The target is a mannose-6-phosphate isomerase-like protein of the cupin superfamily.

Target sequence: MGERFQVKRIQVKPRAKLSVQLHRHRAEHWVVVQGVAEVLNGDKTMTLLENESTYIPIGAKHALSNPSDTELLEIIEVQTGSYLGEDDIVRFEDDYGRV

Starting binder sequence: EEVEELEPGVYIVRRADVGDNVVGAVMATGKLLYEAAMRKPSARARRRAIRKSGRVWMKIAKTLFEHAERARRQ

The predicted pose of the binder on its target:
Amino acid sequence: MGERFQVKRIQVKPRAKLSVQLHRHRAEHWVVVQGVAEVLNGDKTMTLLENESTYIPIGAKHALSNPSDTELLEIIEVQTGSYLGEDDIVRFEDDYGRV
Amino acid sequence: EEVEELEPGVYIVRRADVGDNVVGAVMATGKLLYEAAMRKPSARARRRAIRKSGRVWMKIAKTLFEHAERARRQ
């Protein structure tokens, strides 16, 4: 089995967030389709506007949140790696989360 | 159209997965463009490069969805 990819279109409601996580076997690209994203990528935080993107290397901590009170955030996430199973995830933050 | 909830308020509204050499080359190109943008000497140059890279990446991502959908239908 060679390299594989997975593509997801993800919607994040106002003020919702994807908790801090990392993946041990895959890297990800995120592109903002609509709205504004607040992104943790490794030790960097950044704001991405429509049509902007970030690359998340294998093993990097990352998180995604929608800082808008009213507007939908939508991104395209493209993953590549040797293993793309949904169980390849390490979660860190649960204080917000009832995770 | 089924929707998968990853966390409260965060939804996967479309998913496609396919192994493909073309996709690998496209992803490697996207990585190189992003890395080049991050090496720009100023914040203004970096933002400009990130926006340009993102526009290209948006088109690539849409093409990947279409390619994956065609493969799945076989």
């Amino acid at each position: 089995m060679g390299e594989r990819f997975q593509v997801k279109r993800i919607q994040v409601k106002p003020r919702a967030k994807l908790s801090v996580q990392l993946h041990r076997h895959r890297a990800e690209h995120w592109v903002v389709v609509q709205g504004v994203a607040e992104v943790l990528n490794g030790d960097k935080t950044m704001t991405l506007l429509e049509n902007e993107s970030t690359y998340i290397p294998i093993g990097a901590k990352h998180a995604l949140s929608n800082p808008s009170d009213t507007e939908l955030l939508e991104i395209i996430e493209v993953q590549t790696g040797s293993y793309l199973g949904e169980d390849d995830i390490v979660r860190f933050e649960d204080d917000y989360g009832r995770v | 159209e089924e929707v998968e909830e990853l966390e409260p308020g965060v939804y996967i509204v479309r998913r496609a997965d396919v192994g493909d050499n073309v996709v690998g080359a496209v992803m490697a190109t996207g990585k190189l463009l992003y890395e080049a943008a991050m090496r720009k000497p100023s914040a203004r140059a970096r933002r400009r490069a990130i926006r340009k890279s993102g526009r290209v990446w948006m088109k690539i991502a849409k093409t990947l969805f279409e390619h994956a959908e065609r493969a799945r239908r076989q």

All structures and effects on binding described here come from computation rather than experiment.

## Step 1

Ala28, in the binder's first helix, changes to Met. The starting design has no reliable placement on the target, so its contacts are unknown. Predicted affinity is about the same, and the start remains the working design. The methionine variant cannot be placed either.

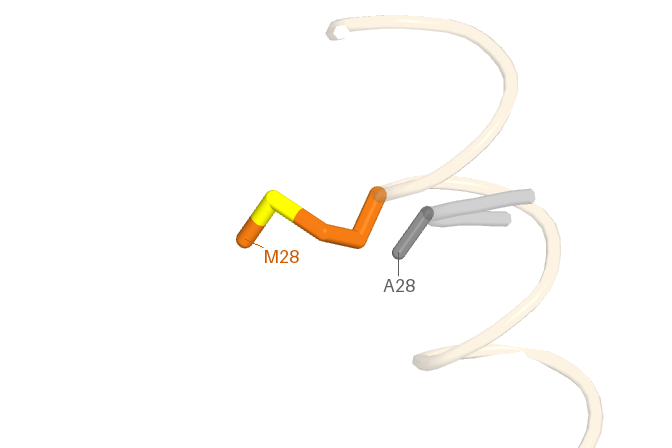
Ala28 to Met, with the old side chain gray and the new one orange; target residues, blue in other views, are too distant to draw. In every panel, a dashed line is a polar contact in that particular model; the text counts only contacts that most of the models share.

## Step 2

Arg14 to Lys and Asp17 to Ile in the second strand accompany Leu64 to Asn and Phe65 to Ser in the second helix. The score hardly moves, and the changes are dropped. None of the new residues keeps a consistent contact with the target.

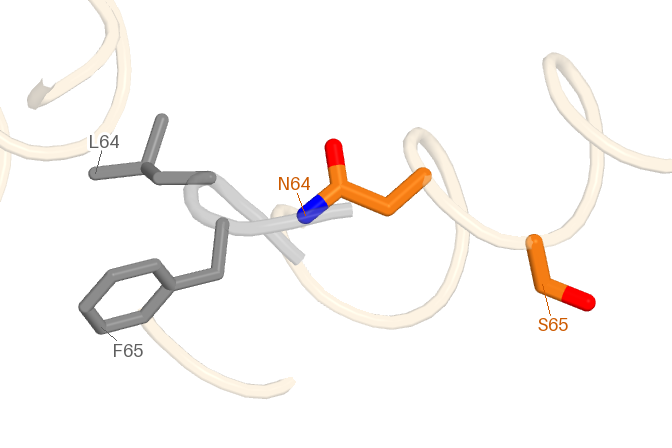
Phe65 to Ser and Leu64 to Asn, with the old binder overlaid on the new pose and no target residue nearby.

## Step 3

The second strand takes Val10 to Met, Ala16 to Phe and Val18 to Ile, and the first helix takes Met27 to Ser. Together they are predicted to impair binding and are discarded. The binder's position stays uncertain, so contacts offer no explanation.

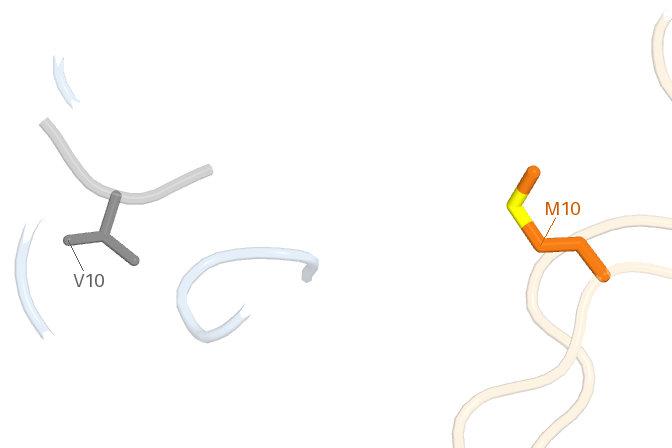
Val10 to Met, with the old binder overlaid on the new pose and no target residue in range.

## Step 4

Trp57 to Phe shrinks an aromatic side chain in the second helix. This is expected neither to help nor to hurt. No definite binding mode emerges, and tryptophan stays.

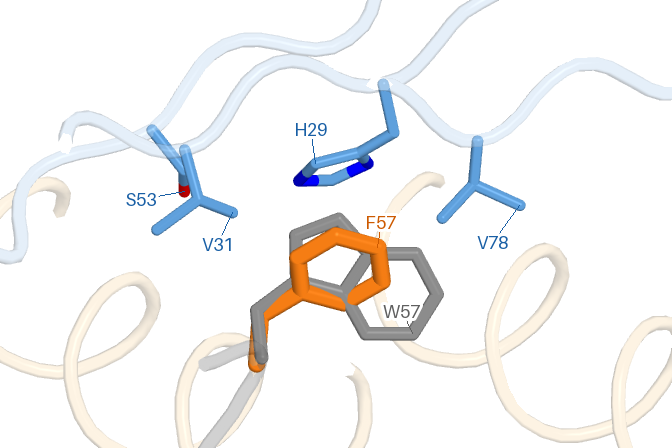
Trp57 to Phe, with target His29, Val31, Ser53 and Val78.

## Step 5

In the first strand, Leu6 to Ile moves a side-chain branch closer to the backbone. Predicted affinity holds roughly level. The complex is still unresolved, and leucine is retained.

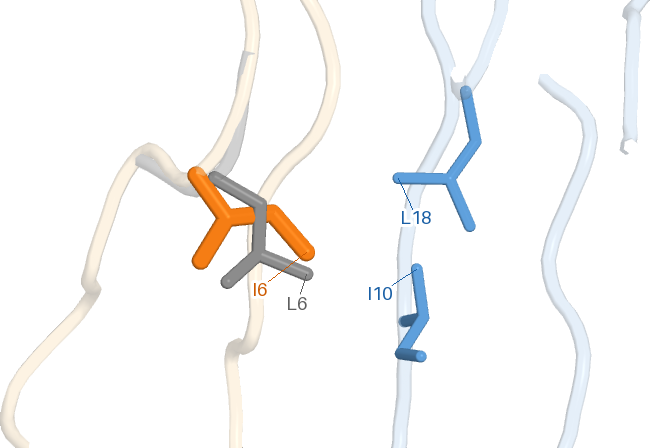
Leu6 to Ile, with target Ile10 and Leu18.

## Step 6

Phe65 to His puts a more polar ring in the second helix. The variant is inferior by the score and is set aside. Without a dependable interface, the cause is unclear.

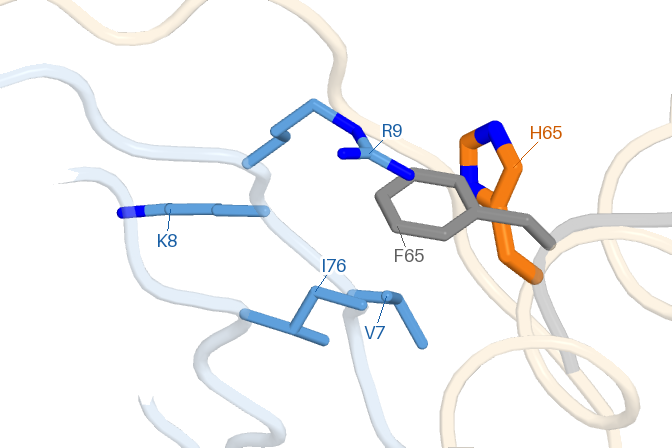
Phe65 to His, with target Val7, Lys8, Arg9 and Ile76.

## Step 7

Val10 to Thr exchanges a methyl group for a hydroxyl in the second strand. Predicted binding is essentially unchanged, so the start is still the working design. Thr10 forms a hydrogen bond to the backbone of target Lys17, which may only repay the cost of removing water from the hydroxyl.

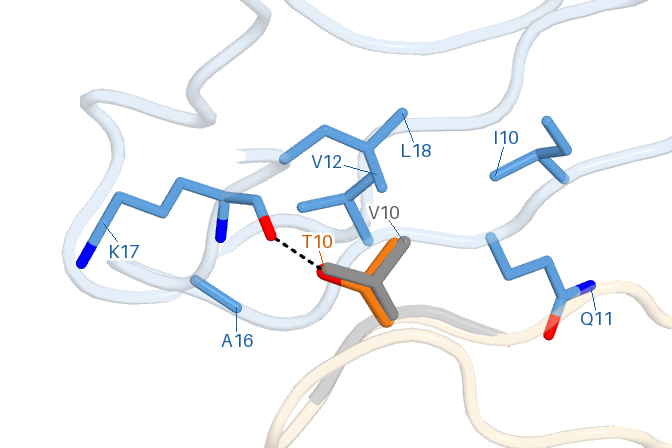
Val10 to Thr, with target residues including Val12, Lys17 and Leu18.

## Step 8

Arg15 to Val in the second strand comes with Ala49 to Ser, Lys52 to Arg and Ser53 to Ala in the second helix. The old residues have no assignable partners. Predicted affinity increases, and all four changes enter the working design.

The binder now has a defined position. Val15 rests against target Gln6 and Lys8, while Arg52 lies against target Asn51, which Ser49 and Ala53 only graze. Removing an arginine near Lys8 may relieve charge repulsion, and valine suits a strand, but no single change can be credited.

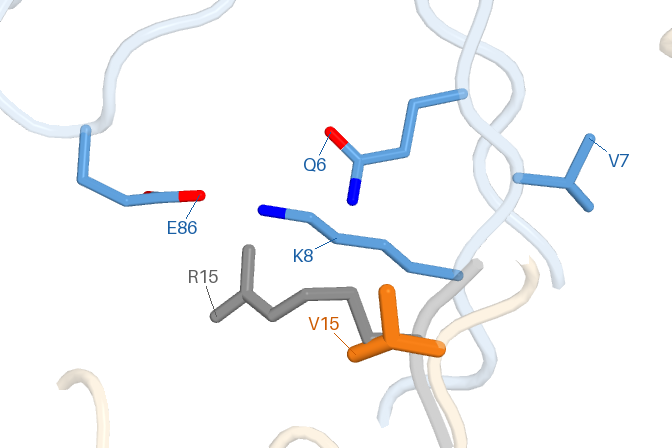
Arg15 to Val, with target Gln6, Val7, Lys8 and Glu86.

## Step 9

Ala25, which sits in the first helix against target Phe5, changes to Met. Predicted affinity falls sharply, and alanine is kept. The binder loses its defined position, plausibly because the space beside the ring holds a methyl group but not a long side chain.

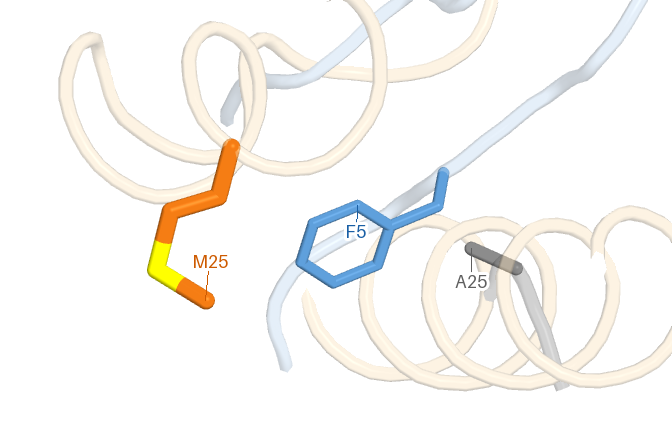
Ala25 to Met beside target Phe5, with the variant overlaid on the earlier pose.

## Step 10

The changes are Tyr11 to Gln and Val18 to Trp in the second strand, Arg39 to Trp in the first helix and Arg72 to Asn in the second. Tyr11 pairs its backbone with target Gln11 and leans on Lys13, and Val18 contacts target Phe5. Arg39 forms a salt bridge with target Glu74 while lying near Arg9, and Arg72 brushes target Glu3.

The set is expected to hurt badly and is dropped. No clear interface remains. Crowding at Phe5 and loss of the salt bridge are both possible causes.

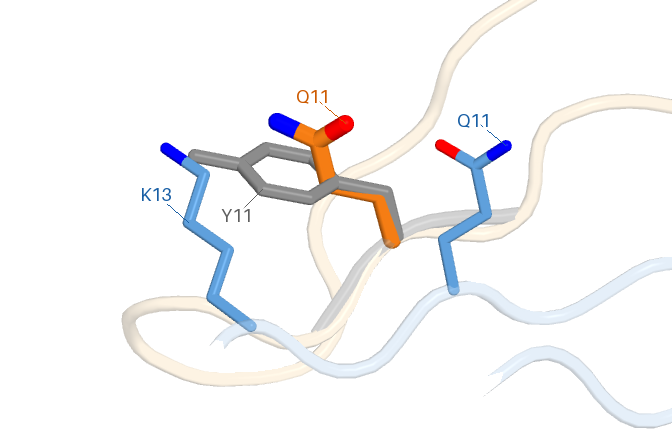
Tyr11 to Gln, with target Gln11 and Lys13.

## Step 11

Tyr11 to Arg, beside target Gln11 and Lys13, is combined with Asn21 to His in a loop and with Lys59 to Arg and Leu64 to Val in the second helix. Asn21 has marginal contact with target Glu3 and Phe5, as Lys59 does with target Ser53. Leu64 nestles against target Phe5, Val78 and Thr80.

Predicted affinity decreases, and the working design stands. The variant cannot be docked with confidence. Arg11 might repel Lys13, or Val64 might leave a hydrophobic gap.

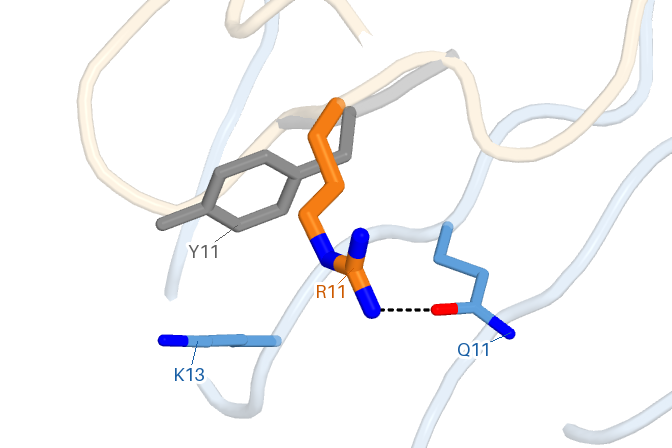
Tyr11 to Arg, with target Gln11 and Lys13.

## Step 12

Leu32 to Val shortens a first-helix residue that touches target Val7 and Ile76. By the score the variant is far inferior, so leucine stays. The placement becomes uncertain, perhaps because valine cannot reach this nonpolar patch and is less suited to a helix.

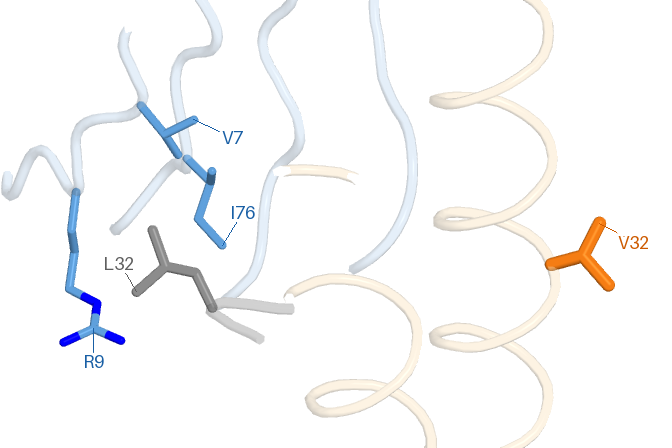
Leu32 to Val, overlaid on the earlier pose, with target Val7, Arg9 and Ile76.

## Step 13

Val13 changes to Leu in the second strand, where it shares a backbone hydrogen bond with target Arg9 and contacts Gln11. This is predicted to impair binding severely and is not adopted. The complex is no longer well defined. Valine's branch next to the backbone favors an extended chain, so leucine may support the strand pairing less well.

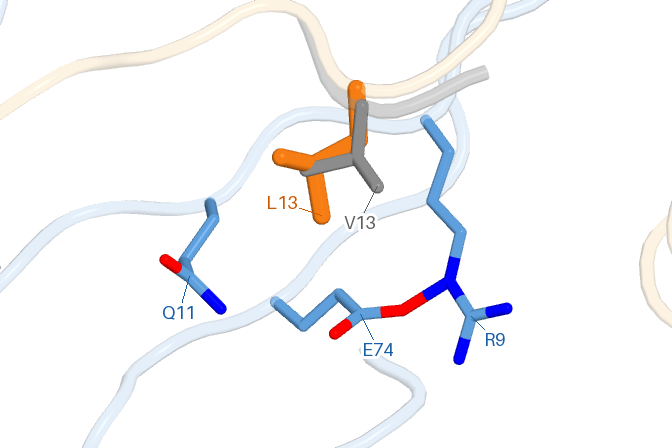
Val13 to Leu, with target Arg9, Gln11 and Glu74.

## Step 14

Ile60 to Val removes one carbon from a second-helix residue in light contact with target His29, Val31 and Val78. Predicted affinity rises markedly, and this becomes the working design.

Val60 fits against His29 and Val78, and binder His67 gains a hydrogen bond to target Glu3. The smaller side chain probably lets the helix seat more closely. This apparently outweighs several costs: binder Glu4 approaches the like-charged target Glu86, Val15 leaves target Lys8, and Leu32 leaves target Val7.

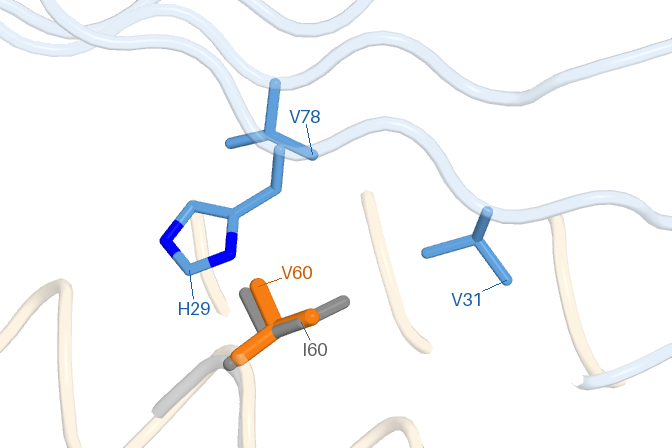
Ile60 to Val, with target His29, Val31 and Val78.

## Step 15

Asp17 to Ser in the second strand joins Ser49 to Thr, Thr63 to Leu and Ala71 to Tyr in the second helix. Asp17 skims target Phe5 and Gln6, and Ser49 skims target Asn51. Thr63 lies against target Tyr55, and Ala71 against target Gly2 and Glu3.

A large decrease in predicted affinity follows, and none is kept. The binder has no settled position, possibly because bulkier residues at 63 and 71 push the helix away.

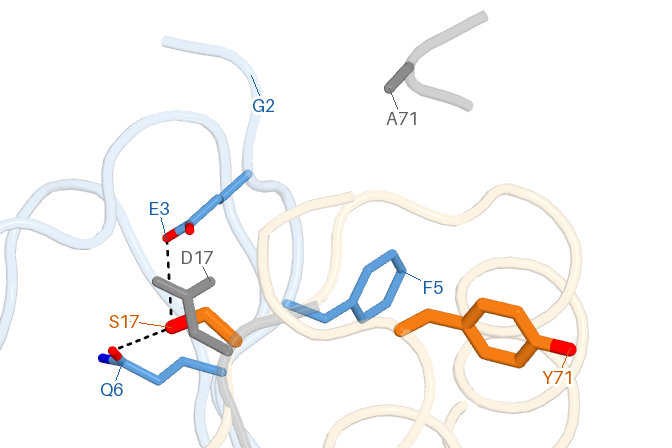
Asp17 to Ser and Ala71 to Tyr, with target Gly2, Glu3, Phe5 and Gln6.

## Step 16

Arg14 to Asp and Val15 to Met alter the second strand, while Leu33 to Trp and Thr63 to Gln alter the helices. Arg14 pairs its backbone with target Arg9 despite their like charges. Val15, Leu33 and Thr63 touch target Gln6, Ile76 and Tyr55, respectively. Predicted affinity falls steeply, leaving the working design unchanged.

Asp14 keeps the backbone bond and rests against Arg9, and Met15 reaches Gln6 and Lys8. However, Trp33 and Gln63 find no stable partner. Binder Val56 and Leu64 also part from target Val31 and Thr80, and His67 loses its hydrogen bond to Tyr55. Disrupted helix contacts likely outweigh any relief of charge repulsion.

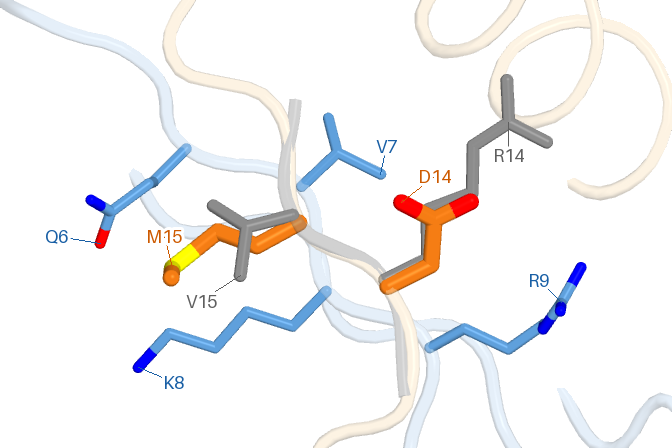
Arg14 to Asp and Val15 to Met, with target Gln6, Val7, Lys8 and Arg9.

## Step 17

Ile12 to Val trims a second-strand residue that touches target Lys8. Little effect on binding is predicted, and isoleucine stays. Val12 preserves the contact and Val15 regains Lys8, while binder Pro8 loses target Tyr96. These shifts may cancel out.

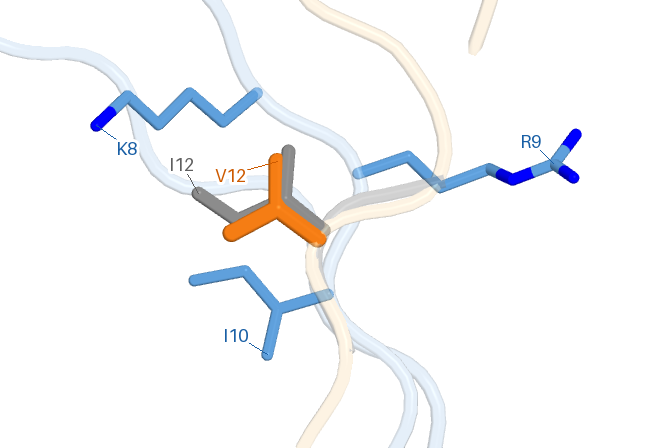
Ile12 to Val, with target Lys8, Arg9 and Ile10.

## The resulting design

The best design carries Arg15 to Val, Ala49 to Ser, Lys52 to Arg, Ser53 to Ala and Ile60 to Val. It is far superior to the start by the score, and its interface is predicted with confidence.

Final sequence: EEVEELEPGVYIVRVADVGDNVVGAVMATGKLLYEAAMRKPSARARRRSIRRAGRVWMKVAKTLFEHAERARRQ

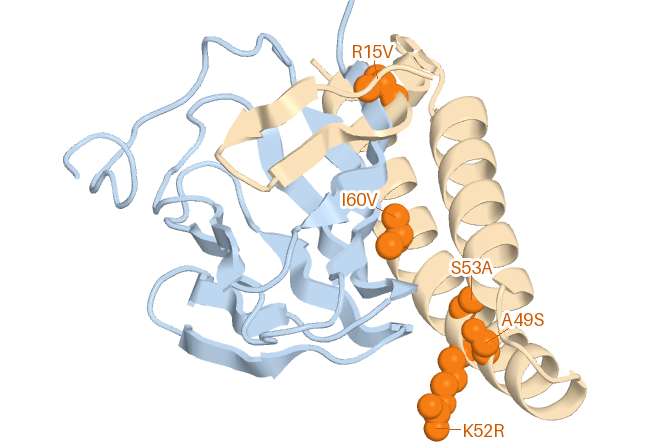
The final complex, with the target pale blue, the binder pale orange and side chains that differ from the start as orange spheres.

The predictions favor a binder whose residues 9 to 19 pair backbone to backbone with the target between Phe5 and Lys13, with strand-forming valines at 13 and 15. Its helices cover the adjoining nonpolar surface with closely sized side chains: a small Ala25 at target Phe5, Leu32 and Leu33 at Ile76, a compact Val60 at His29 and Val78, and Leu64 at Phe5, Val78 and Thr80. Polar contacts complete the model, although none is tested alone. Binder Glu1, Glu7, Arg39 and Lys40 form salt bridges with target Arg9, Arg91, Glu74 and Glu50, respectively, and binder His67 hydrogen-bonds to Glu3 and Tyr55.

The single changes argue against methionine at 25, valine at 32, leucine at 13 and isoleucine at 60. Less certainly, the combined changes argue against replacing Tyr11 or adding bulk at 18, 33, 63 and 71.